A nanobody against Tsi6: mutations at the interface

The starting design was a 119-residue nanobody (VHH), modelled with all three CDR loops against a mostly helical face of Tsi6, an immunity protein from Pseudomonas aeruginosa. All structures and effects on binding were computed, not measured. Numbering is sequential along each chain and follows no antibody scheme.

Target sequence: MTPIEYIDRALALVVDRLARYPGYEVLLSAEKQLQYIRSVLLDRSLDRSALHRLTLGSIAVKEFDETDPELSRALKDAYYVGIRTGRGLKVDLP

Starting nanobody: QGQLVESGGGLVQPGGSLRLSCADAGSTFSINTIAWYRQAPGKERELVARILSPGITDYADFVKGRFTISRDNAKSTLYLQMNSLKPEDTAMYYCARLVYVNLGLEIYWGQGTRVTVSA

A model of the two together, with the target as the first chain:
Amino acid sequence: MTPIEYIDRALALVVDRLARYPGYEVLLSAEKQLQYIRSVLLDRSLDRSALHRLTLGSIAVKEFDETDPELSRALKDAYYVGIRTGRGLKVDLP
Amino acid sequence: QGQLVESGGGLVQPGGSLRLSCADAGSTFSINTIAWYRQAPGKERELVARILSPGITDYADFVKGRFTISRDNAKSTLYLQMNSLKPEDTAMYYCARLVYVNLGLEIYWGQGTRVTVSA
């Protein structure tokens, strides 16, 4: 899967869960972060310094590892994409 | 940046239909989340529906399948098909461009189009 496809998978899951839990702050935060990563992937002129402040990995482990493993995996993958993009590194995911 | 211009509002009987349009002059239409909000008199503005850049849609619970959001990237236009309209749907309807930067959200509002559902 391409980097943007990992982001879009995580977005689809977060939006689906927000339909069931509207206003859940953890999910709202995850969406903002995913959308930011997506915008940076599509527009290289954008300020990408906030990629170093992503908390998607922490959210995945603390909130979803036990209760929503599918969402947890998607957020971890998206986190990896965001962190490597922010470091100017090649994004290699299986 | 670009102006958002809504159209298609009007007066309709309960059970009727309207199609709202939003022309977005911004150069980044295809990569932004675009949404419809509404505001009834004396109430706060509330999300009706949004469509994310990859085509993911998100509807408020009160829509209950009655409205459909869509976008035409070639025309930079967002649509809201509103069916089975109820008096409770009476509101000013606003198009919004949601831009996600630096872990925040910037919302750019149109001027709105009025929808009145009355017998």
């Amino acid at each position: 899967m391409t980097p943007i496809e990992y982001i879009d998978r995580a977005l689809a899951l977060v939006v689906d869960r927000l339909a069931r839990y509207p206003g859940y702050e953890v999910l709202l935060s995850a969406e903002k972060q995913l959308q930011y990563i997506r915008s940076v992937l599509l527009d290289r002129s954008l300020d990408r310094s906030a990629l170093h402040r992503l908390t998607l990995g922490s959210i995945a482990v603390k909130e979803f590892d036990e209760t929503d493993p599918e969402l947890s995996r998607a957020l971890k993958d998206a986190y990896y994409v965001g962190i490597r993009t922010g470091r100017g590194l090649k994004v290699d995911l299986p | 940046q670009g102006q958002l211009v809504e159209s298609g509002g009007g007066l309709v009987q309960p059970g009727g239909s309207l199609r709202l349009s939003c022309a977005d002059a911004g150069s980044t239409f295809s990569i932004n989340t675009i949404a419809w909000y509404r505001q009834a008199p004396g109430k706060e503005r509330e999300l009706v529906a949004r469509i994310l850049s990859p085509g993911i849609t998100d509807y408020a619970d009160f829509v209950k399948g009655r409205f459909t959001i869509s976008r035409d990237n070639a025309k930079s236009t967002l649509y809201l098909q509103m069916n089975s309209l109820k008096p409770e749907d009476t509101a000013m309807y606003y198009c919004a461009r949601l831009v996600y930067v630096n872990l925040g959200l910037e919302i750019y509002w149109g001027q709105g189009t009025r929808v009145t559902v009355s017998a």

In CDR1, Ile31 lay against target Leu42 and Thr33 hydrogen-bonded to target Gln35. In CDR2, Arg50 formed a salt bridge with target Glu31, Leu52 rested on target Leu11 and Gln35, and Ser53 hydrogen-bonded to target Arg38. Further along that loop, Pro54 sat against target Asp8 and Arg38, Ile56 covered target Leu11, Ala12 and Val15, and Asp58 also met Val15. In CDR3, Tyr100 lay along target Lys32 and Gln35, with a hydrogen bond to target Glu31 and a backbone hydrogen bond to target Ser39. Leu103 of the same loop nestled among target Gln33, Tyr36, Ala50 and Arg53.

This design was the first reference. Each mutant was built on the reference, meaning the best design so far, and compared with it. All mutations were in the nanobody.

1. Arg50 to Phe, Ile56 to Tyr and Leu103 to His together made the modelled interaction much weaker. The mutant could not be placed reliably on the target, so its contacts were unknown. Phenylalanine could not replace the salt bridge to target Glu31, and the other mutations put more polar rings at two packing sites. Any of the three could have been responsible.

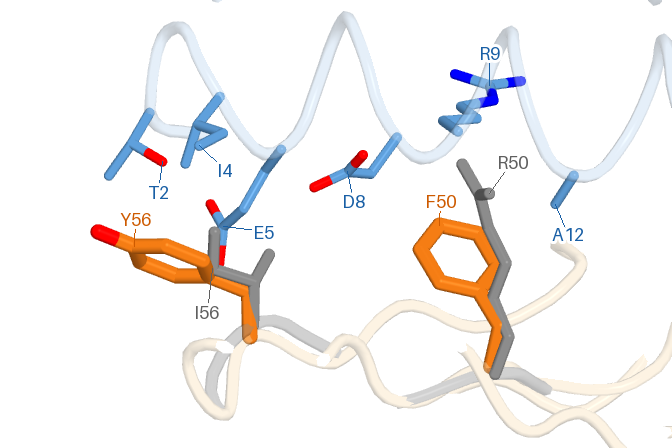
Ile56 to Tyr and Arg50 to Phe, with the old binder overlaid on the new pose near target Ile4, Glu5, Asp8 and Arg9 (old side chains gray, new ones orange, target residues blue). Here and below, any dashes link polar atoms that lie close in one sampled model; the text goes by what most predictions agree on, which may be fewer bonds.

2. With Ile56 to Leu, Thr57 to Met and Val101 to Phe, predicted affinity decreased sharply. Leu56 kept target Ala12 and Val15 but lost Leu11, Met57 found no lasting partner, and Phe101 only grazed target Tyr36, as valine had. Elsewhere, Ile31 came off target Leu42 and Tyr100 lost its backbone bond to target Ser39. The loosening thus spanned all three loops, though it could not be assigned to one mutation.

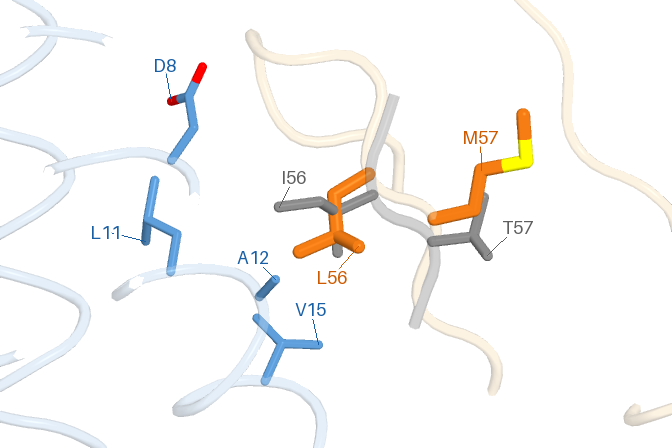
Ile56 to Leu and Thr57 to Met, beside target Asp8, Leu11, Ala12 and Val15.

3. Asn102 to Lys weakened the modelled interaction. The asparagine had only brushed target Tyr36, Asp47 and Ala50, whereas the lysine formed a salt bridge with Asp47 in a target loop. Meanwhile, binder Asp58 lost contact with target Val15. The new charge pair may not have repaid the cost of ordering and desolvating a flexible lysine.

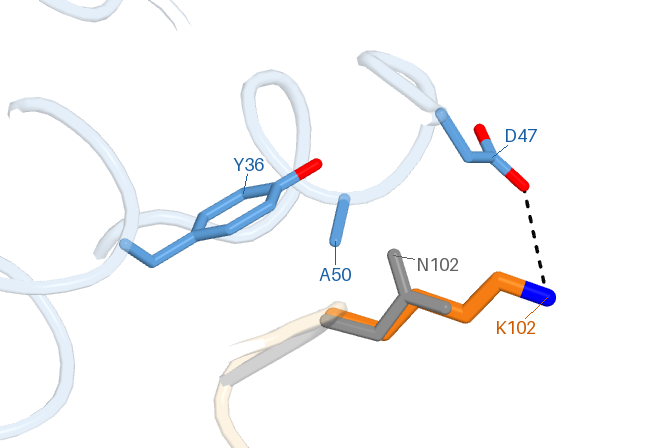
Asn102 to Lys, with target Tyr36, Asp47 and Ala50.

4. Arg50 to Tyr, Pro54 to Gln and Ile56 to Met caused a large decrease in predicted affinity. No dependable binding arrangement emerged. The mutations removed the charge that had paired with target Glu31 while also altering the CDR2 side chains facing target Asp8, Arg38 and the patch around Leu11. Their effects could not be separated.

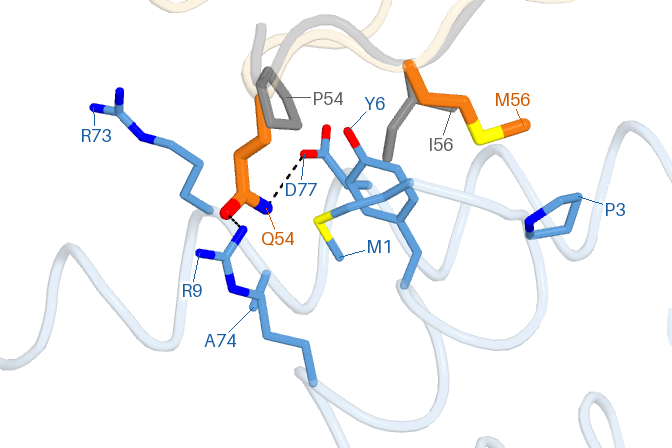
Pro54 to Gln and Ile56 to Met, with the old binder overlaid on the new pose near target Pro3, Tyr6, Arg9, Arg73 and Asp77.

5. When Arg50 to Tyr was combined with Pro54 to Ala and Asn102 to Leu, the modelled interaction became far weaker. The pose was too uncertain to interpret. Asn102 had made little contact, but Pro54 had leaned on target Asp8 and Arg38, and the positive partner of target Glu31 was again missing.

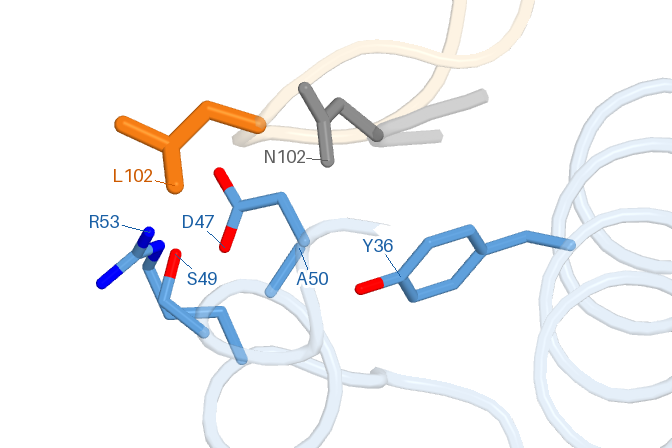
Asn102 to Leu, near target Tyr36, Asp47, Ala50 and Arg53.

6. Arg50 to Tyr, Asp58 to Leu and Leu103 to Ile greatly decreased predicted affinity and left no trustworthy pose. The original side chains had contacted target Glu31, Val15 and the site around Tyr36, respectively. Every mutant with an aromatic residue in place of Arg50 had now fared badly. This suggested that the salt bridge was an anchor, although Arg50 had never been changed alone.

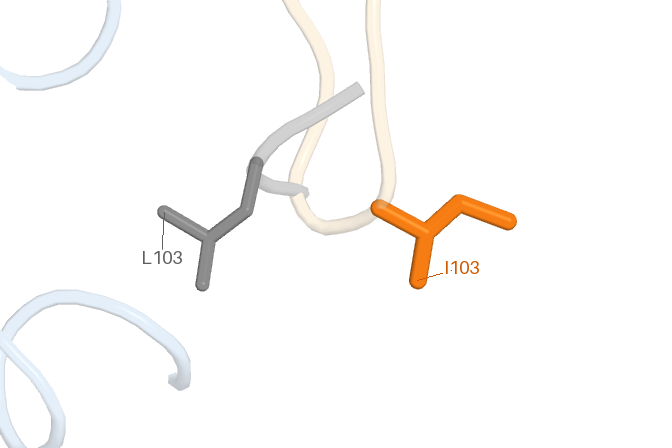
Leu103 to Ile, with the old binder overlaid on the new pose and no target residue near enough to draw.

7. Thr33 to His made the modelled interaction much weaker. Threonine had hydrogen-bonded to target Gln35, and with histidine the nanobody had no well-defined position. Binder Leu52 and Tyr100 also crowded around that glutamine, so an imidazole ring was probably too large for the space, despite its ability to form hydrogen bonds.

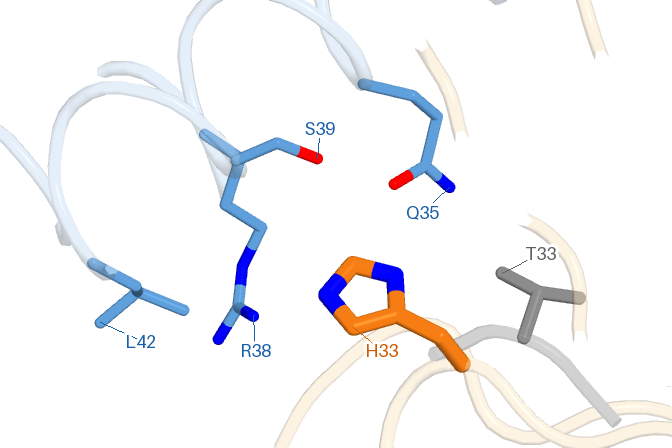
Thr33 to His, with target Gln35, Arg38, Ser39 and Leu42.

8. Pro54 to Gln left predicted affinity about the same. Glutamine preserved the packing against target Asp8 and Arg38 and added a hydrogen bond to Asp8, which proline could not donate. However, Leu52 slipped off target Gln35 and Ile56 off target Leu11, perhaps cancelling the gain. The starting design remained the reference.

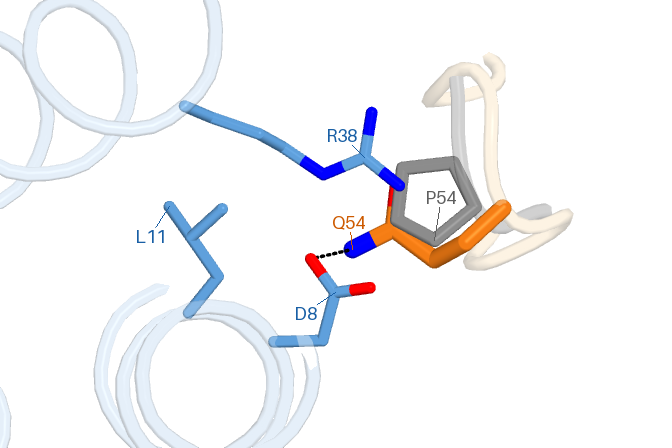
Pro54 to Gln, beside target Asp8, Leu11 and Arg38.

9. Pro54 to Asn slightly increased predicted affinity. Like glutamine, asparagine hydrogen-bonded to target Asp8 and stayed against Asp8 and Arg38. This time the neighbouring CDR2 packing survived, although Tyr100 lost its backbone bond to target Ser39. The shorter amide seemed to reach the carboxylate with less disturbance to the loop. This mutant became the reference.

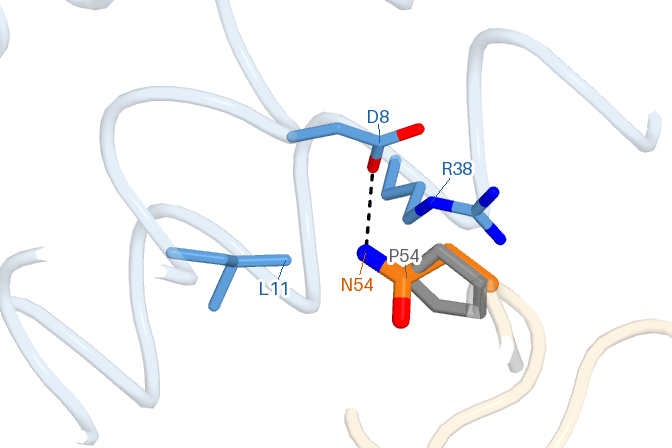
Pro54 to Asn, beside target Asp8, Leu11 and Arg38.

10. After Tyr100 to His, the modelled interaction was weaker. The smaller ring kept target Gln35 but no longer reached target Lys32. The backbone bond to target Ser39 returned and Val101 met target Leu46, but Thr33 lost its bond to Gln35, and Leu52 lost both target Leu11 and Gln35. Tyrosine's larger ring may have helped organize the contacts around that glutamine.

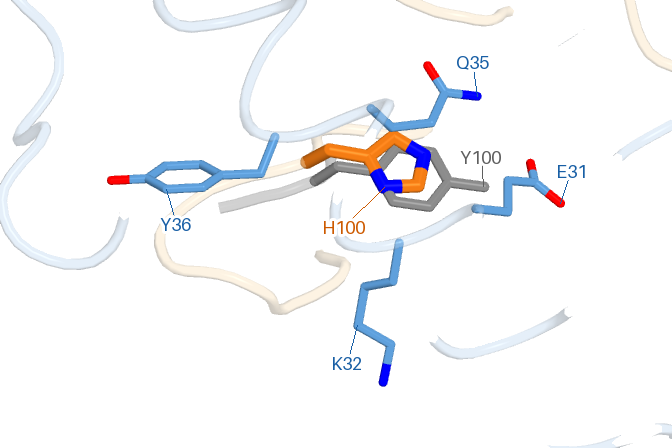
Tyr100 to His, with target Glu31, Lys32, Gln35 and Tyr36.

11. Leu52 to Tyr decreased predicted affinity steeply. Leucine had fitted against target Leu11 and Gln35, whereas the mutant gave no credible complex. A long, rigid ring with a polar tip probably could not be accommodated where a compact aliphatic side chain had been.

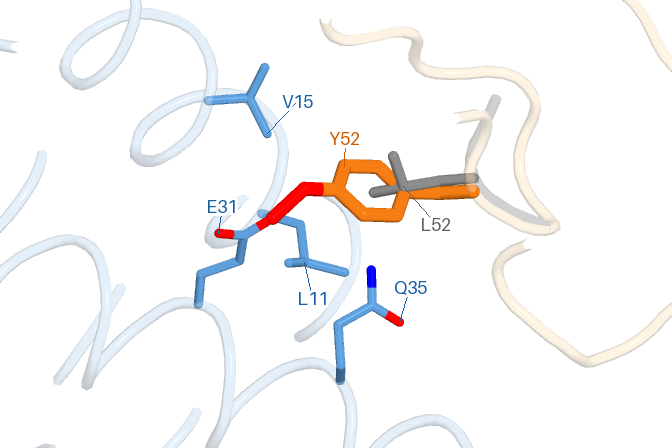
Leu52 to Tyr, among target Leu11, Val15, Glu31 and Gln35.

12. Val101 to Phe made no appreciable difference to the modelled interaction and was not kept. Valine had skimmed target Tyr36, while phenylalanine reached Leu46 in a target loop. An added hydrophobic contact there appeared to be worth little.

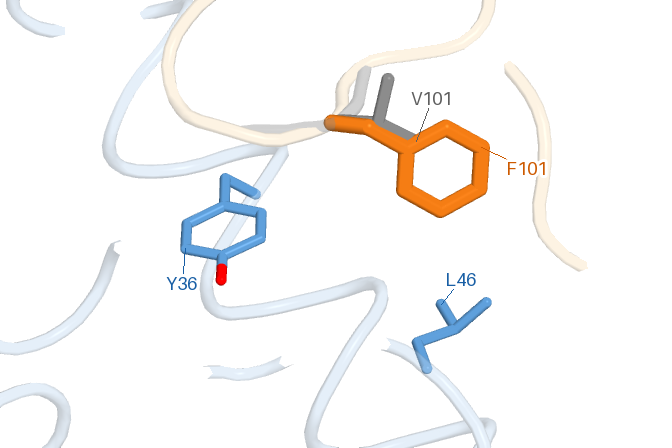
Val101 to Phe, near target Tyr36 and Leu46.

13. With Leu103 to Phe, predicted affinity decreased. The ring retained leucine's contacts with target Gln33, Tyr36, Ala50 and Arg53 and extended to target Leu54. Tyr100 also regained its backbone bond to target Ser39, and Asn102 hydrogen-bonded to target Tyr36. These changes were all gains and did not explain the result.

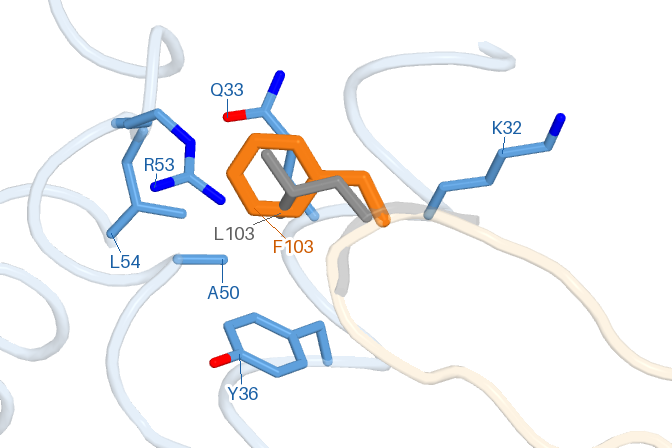
Leu103 to Phe, among target Gln33, Tyr36, Ala50, Arg53 and Leu54.

14. Ile31 to Thr left predicted affinity essentially unchanged. In the reference, isoleucine lay against target Leu42 and Asp43, while the smaller, more polar threonine made only glancing contact with Leu42. This CDR1 packing therefore seemed to contribute little. The reference kept Ile31.

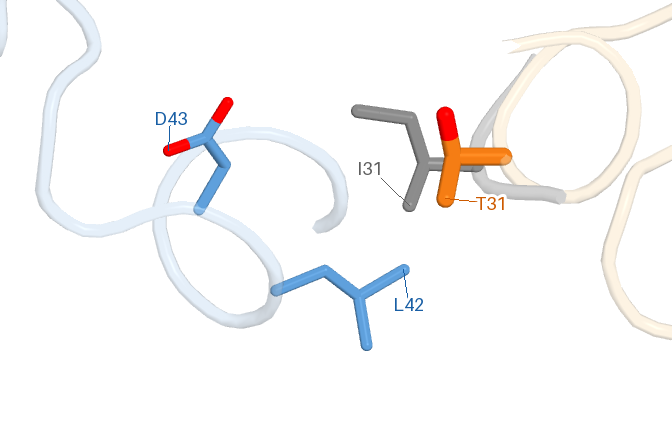
Ile31 to Thr, beside target Leu42 and Asp43.

15. Asn54 to Lys greatly weakened the modelled interaction, and the nanobody's placement became uncertain. Asparagine had bonded to target Asp8 while touching target Arg38. Lysine could in principle have paired with the aspartate, but it would also have brought positive charge near the arginine. Repulsion was a plausible cause, since uncharged proline, glutamine and asparagine had all been tolerated.

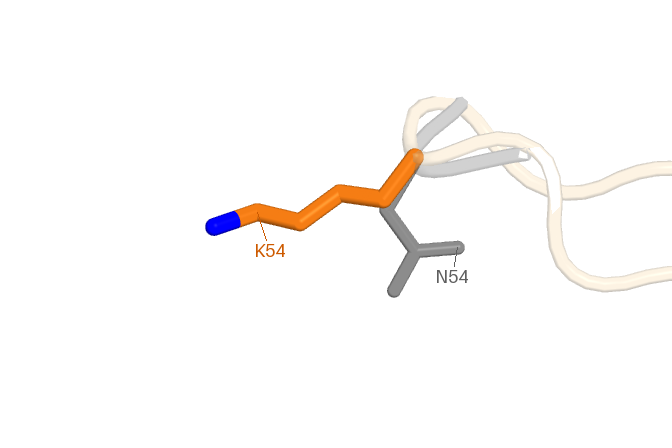
Asn54 to Lys, with the old binder overlaid on the new pose and no target residue within drawing range.

16. Ser53 to Gly made the modelled interaction stronger. Serine's hydrogen bond to target Arg38 disappeared and glycine scarcely reached that residue, so the contacts did not account for the gain. Glycine allows backbone angles that other residues disfavor, and it may have relaxed the CDR2 turn beside Asn54. The mutant, carrying Gly53 and Asn54, became the reference.

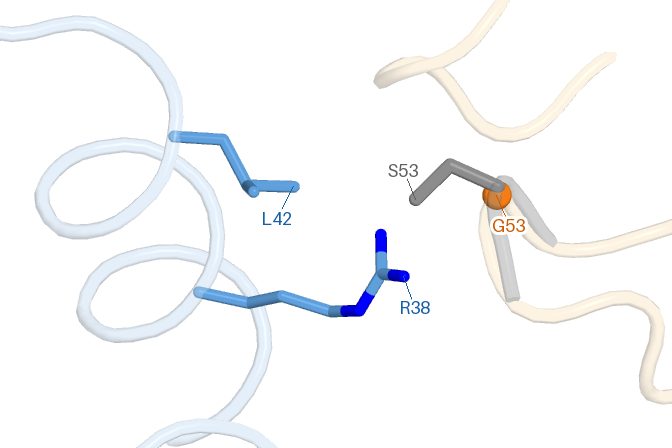
Ser53 to Gly, near target Arg38 and Leu42.

17. Leu103 to Phe, Gly104 to Asp and Leu105 to Pro gave a slight increase in predicted affinity. Phe103 again added target Leu54 to its contacts. Asp104 formed a salt bridge with target Lys32, where glycine had had no stable partner, and Pro105 gave up leucine's faint contact with that lysine. Since Phe103 alone had been unfavorable in an earlier reference, the new charge pair or a stiffer loop might have helped, but neither was isolated. All three mutations were carried forward.

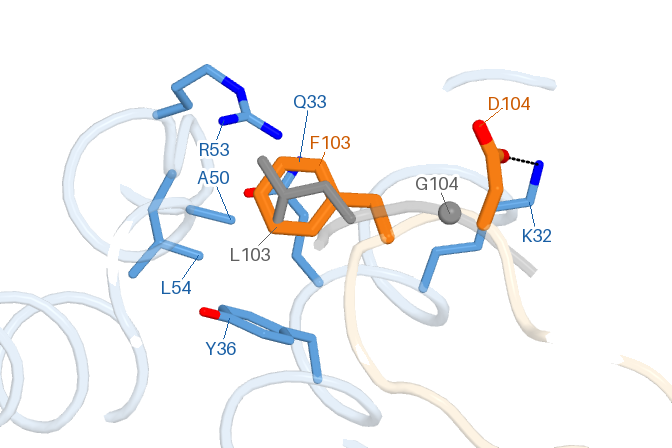
Leu103 to Phe and Gly104 to Asp, with target Lys32, Gln33, Tyr36, Arg53 and Leu54.

18. With Asp58 to Thr, Val101 to Pro and Pro105 to Glu, the modelled interaction was about as strong as before. Thr58 drew back from target Val15, Pro101 remained marginal near target Tyr36 and Asp47, and Glu105 only approached target Lys32. Tyr100 gained packing with Tyr36 but lost its backbone bond to target Ser39, while Leu52 and Ile56 both left target Leu11. The rearrangement brought no net benefit, and the reference stood.

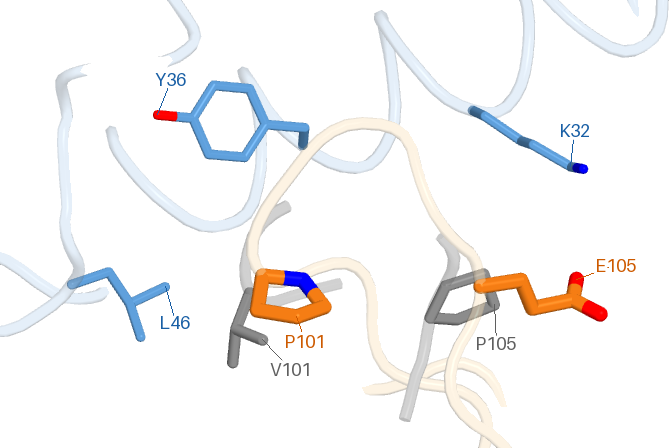
Val101 to Pro and Pro105 to Glu, near target Lys32, Tyr36 and Leu46.

19. Val99 to Asp, Asn102 to Gly and Phe103 to Ile held predicted affinity roughly level and were not adopted. Position 99 still had no persistent contact, and position 102 still only grazed target Tyr36. Ile103 kept target Gln33, Tyr36 and Ala50 but fell short of Arg53 and Leu54. Val101 picked up target Leu46 as Leu52 lost target Leu11. In this combination, at least, position 103 did not need an aromatic ring.

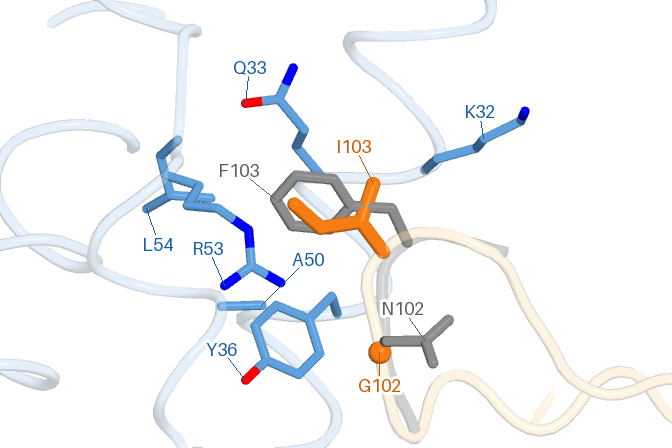
Phe103 to Ile and Asn102 to Gly, with target Gln33, Tyr36, Ala50, Arg53 and Leu54.

The best design overall was mutant 17, which carried Ser53 to Gly, Pro54 to Asn, Leu103 to Phe, Gly104 to Asp and Leu105 to Pro. Its interface was predicted with confidence, and its modelled interaction was far stronger than that of the starting design.

Final nanobody: QGQLVESGGGLVQPGGSLRLSCADAGSTFSINTIAWYRQAPGKERELVARILGNGITDYADFVKGRFTISRDNAKSTLYLQMNSLKPEDTAMYYCARLVYVNFDPEIYWGQGTRVTVSA

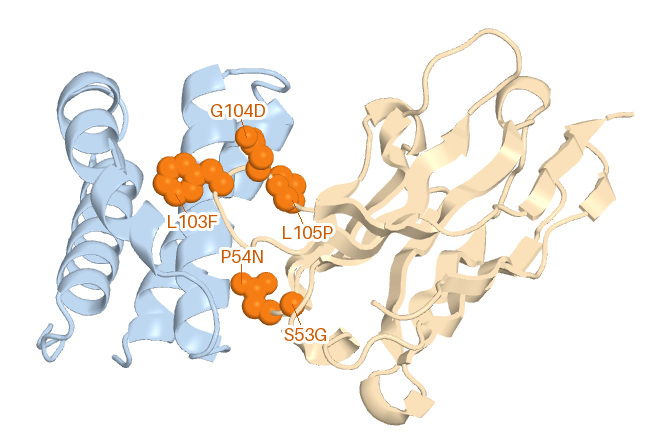
The whole final complex, with the target pale blue, the binder pale orange and the side chains that differ from the start as orange spheres.

For this face of Tsi6, the predictions favored a closely fitted core around target Gln35: a small hydrogen-bonding Thr33, an aliphatic Leu52 and a full-sized aromatic Tyr100. They also favored keeping Arg50 opposite target Glu31 and Ile56 on the hydrophobic patch of target Leu11, Ala12 and Val15, though that evidence came only from combined mutations. The preferred CDR2 turn had glycine at 53 and a short, neutral hydrogen-bond donor at 54 facing target Asp8. In CDR3, the favored combination placed a hydrophobic residue at 103 against target Tyr36 and Ala50 and an acidic one at 104 beside target Lys32. Binder positions 31 and 101 were more forgiving.

The predictions argued against bulky rings at binder positions 33 and 52, histidine at 100, lysine at 54 or 102, and combinations that traded Arg50 for an aromatic residue. An extra contact or salt bridge did not by itself ensure higher predicted affinity, so each is best judged together with its effect on the rest of the interface.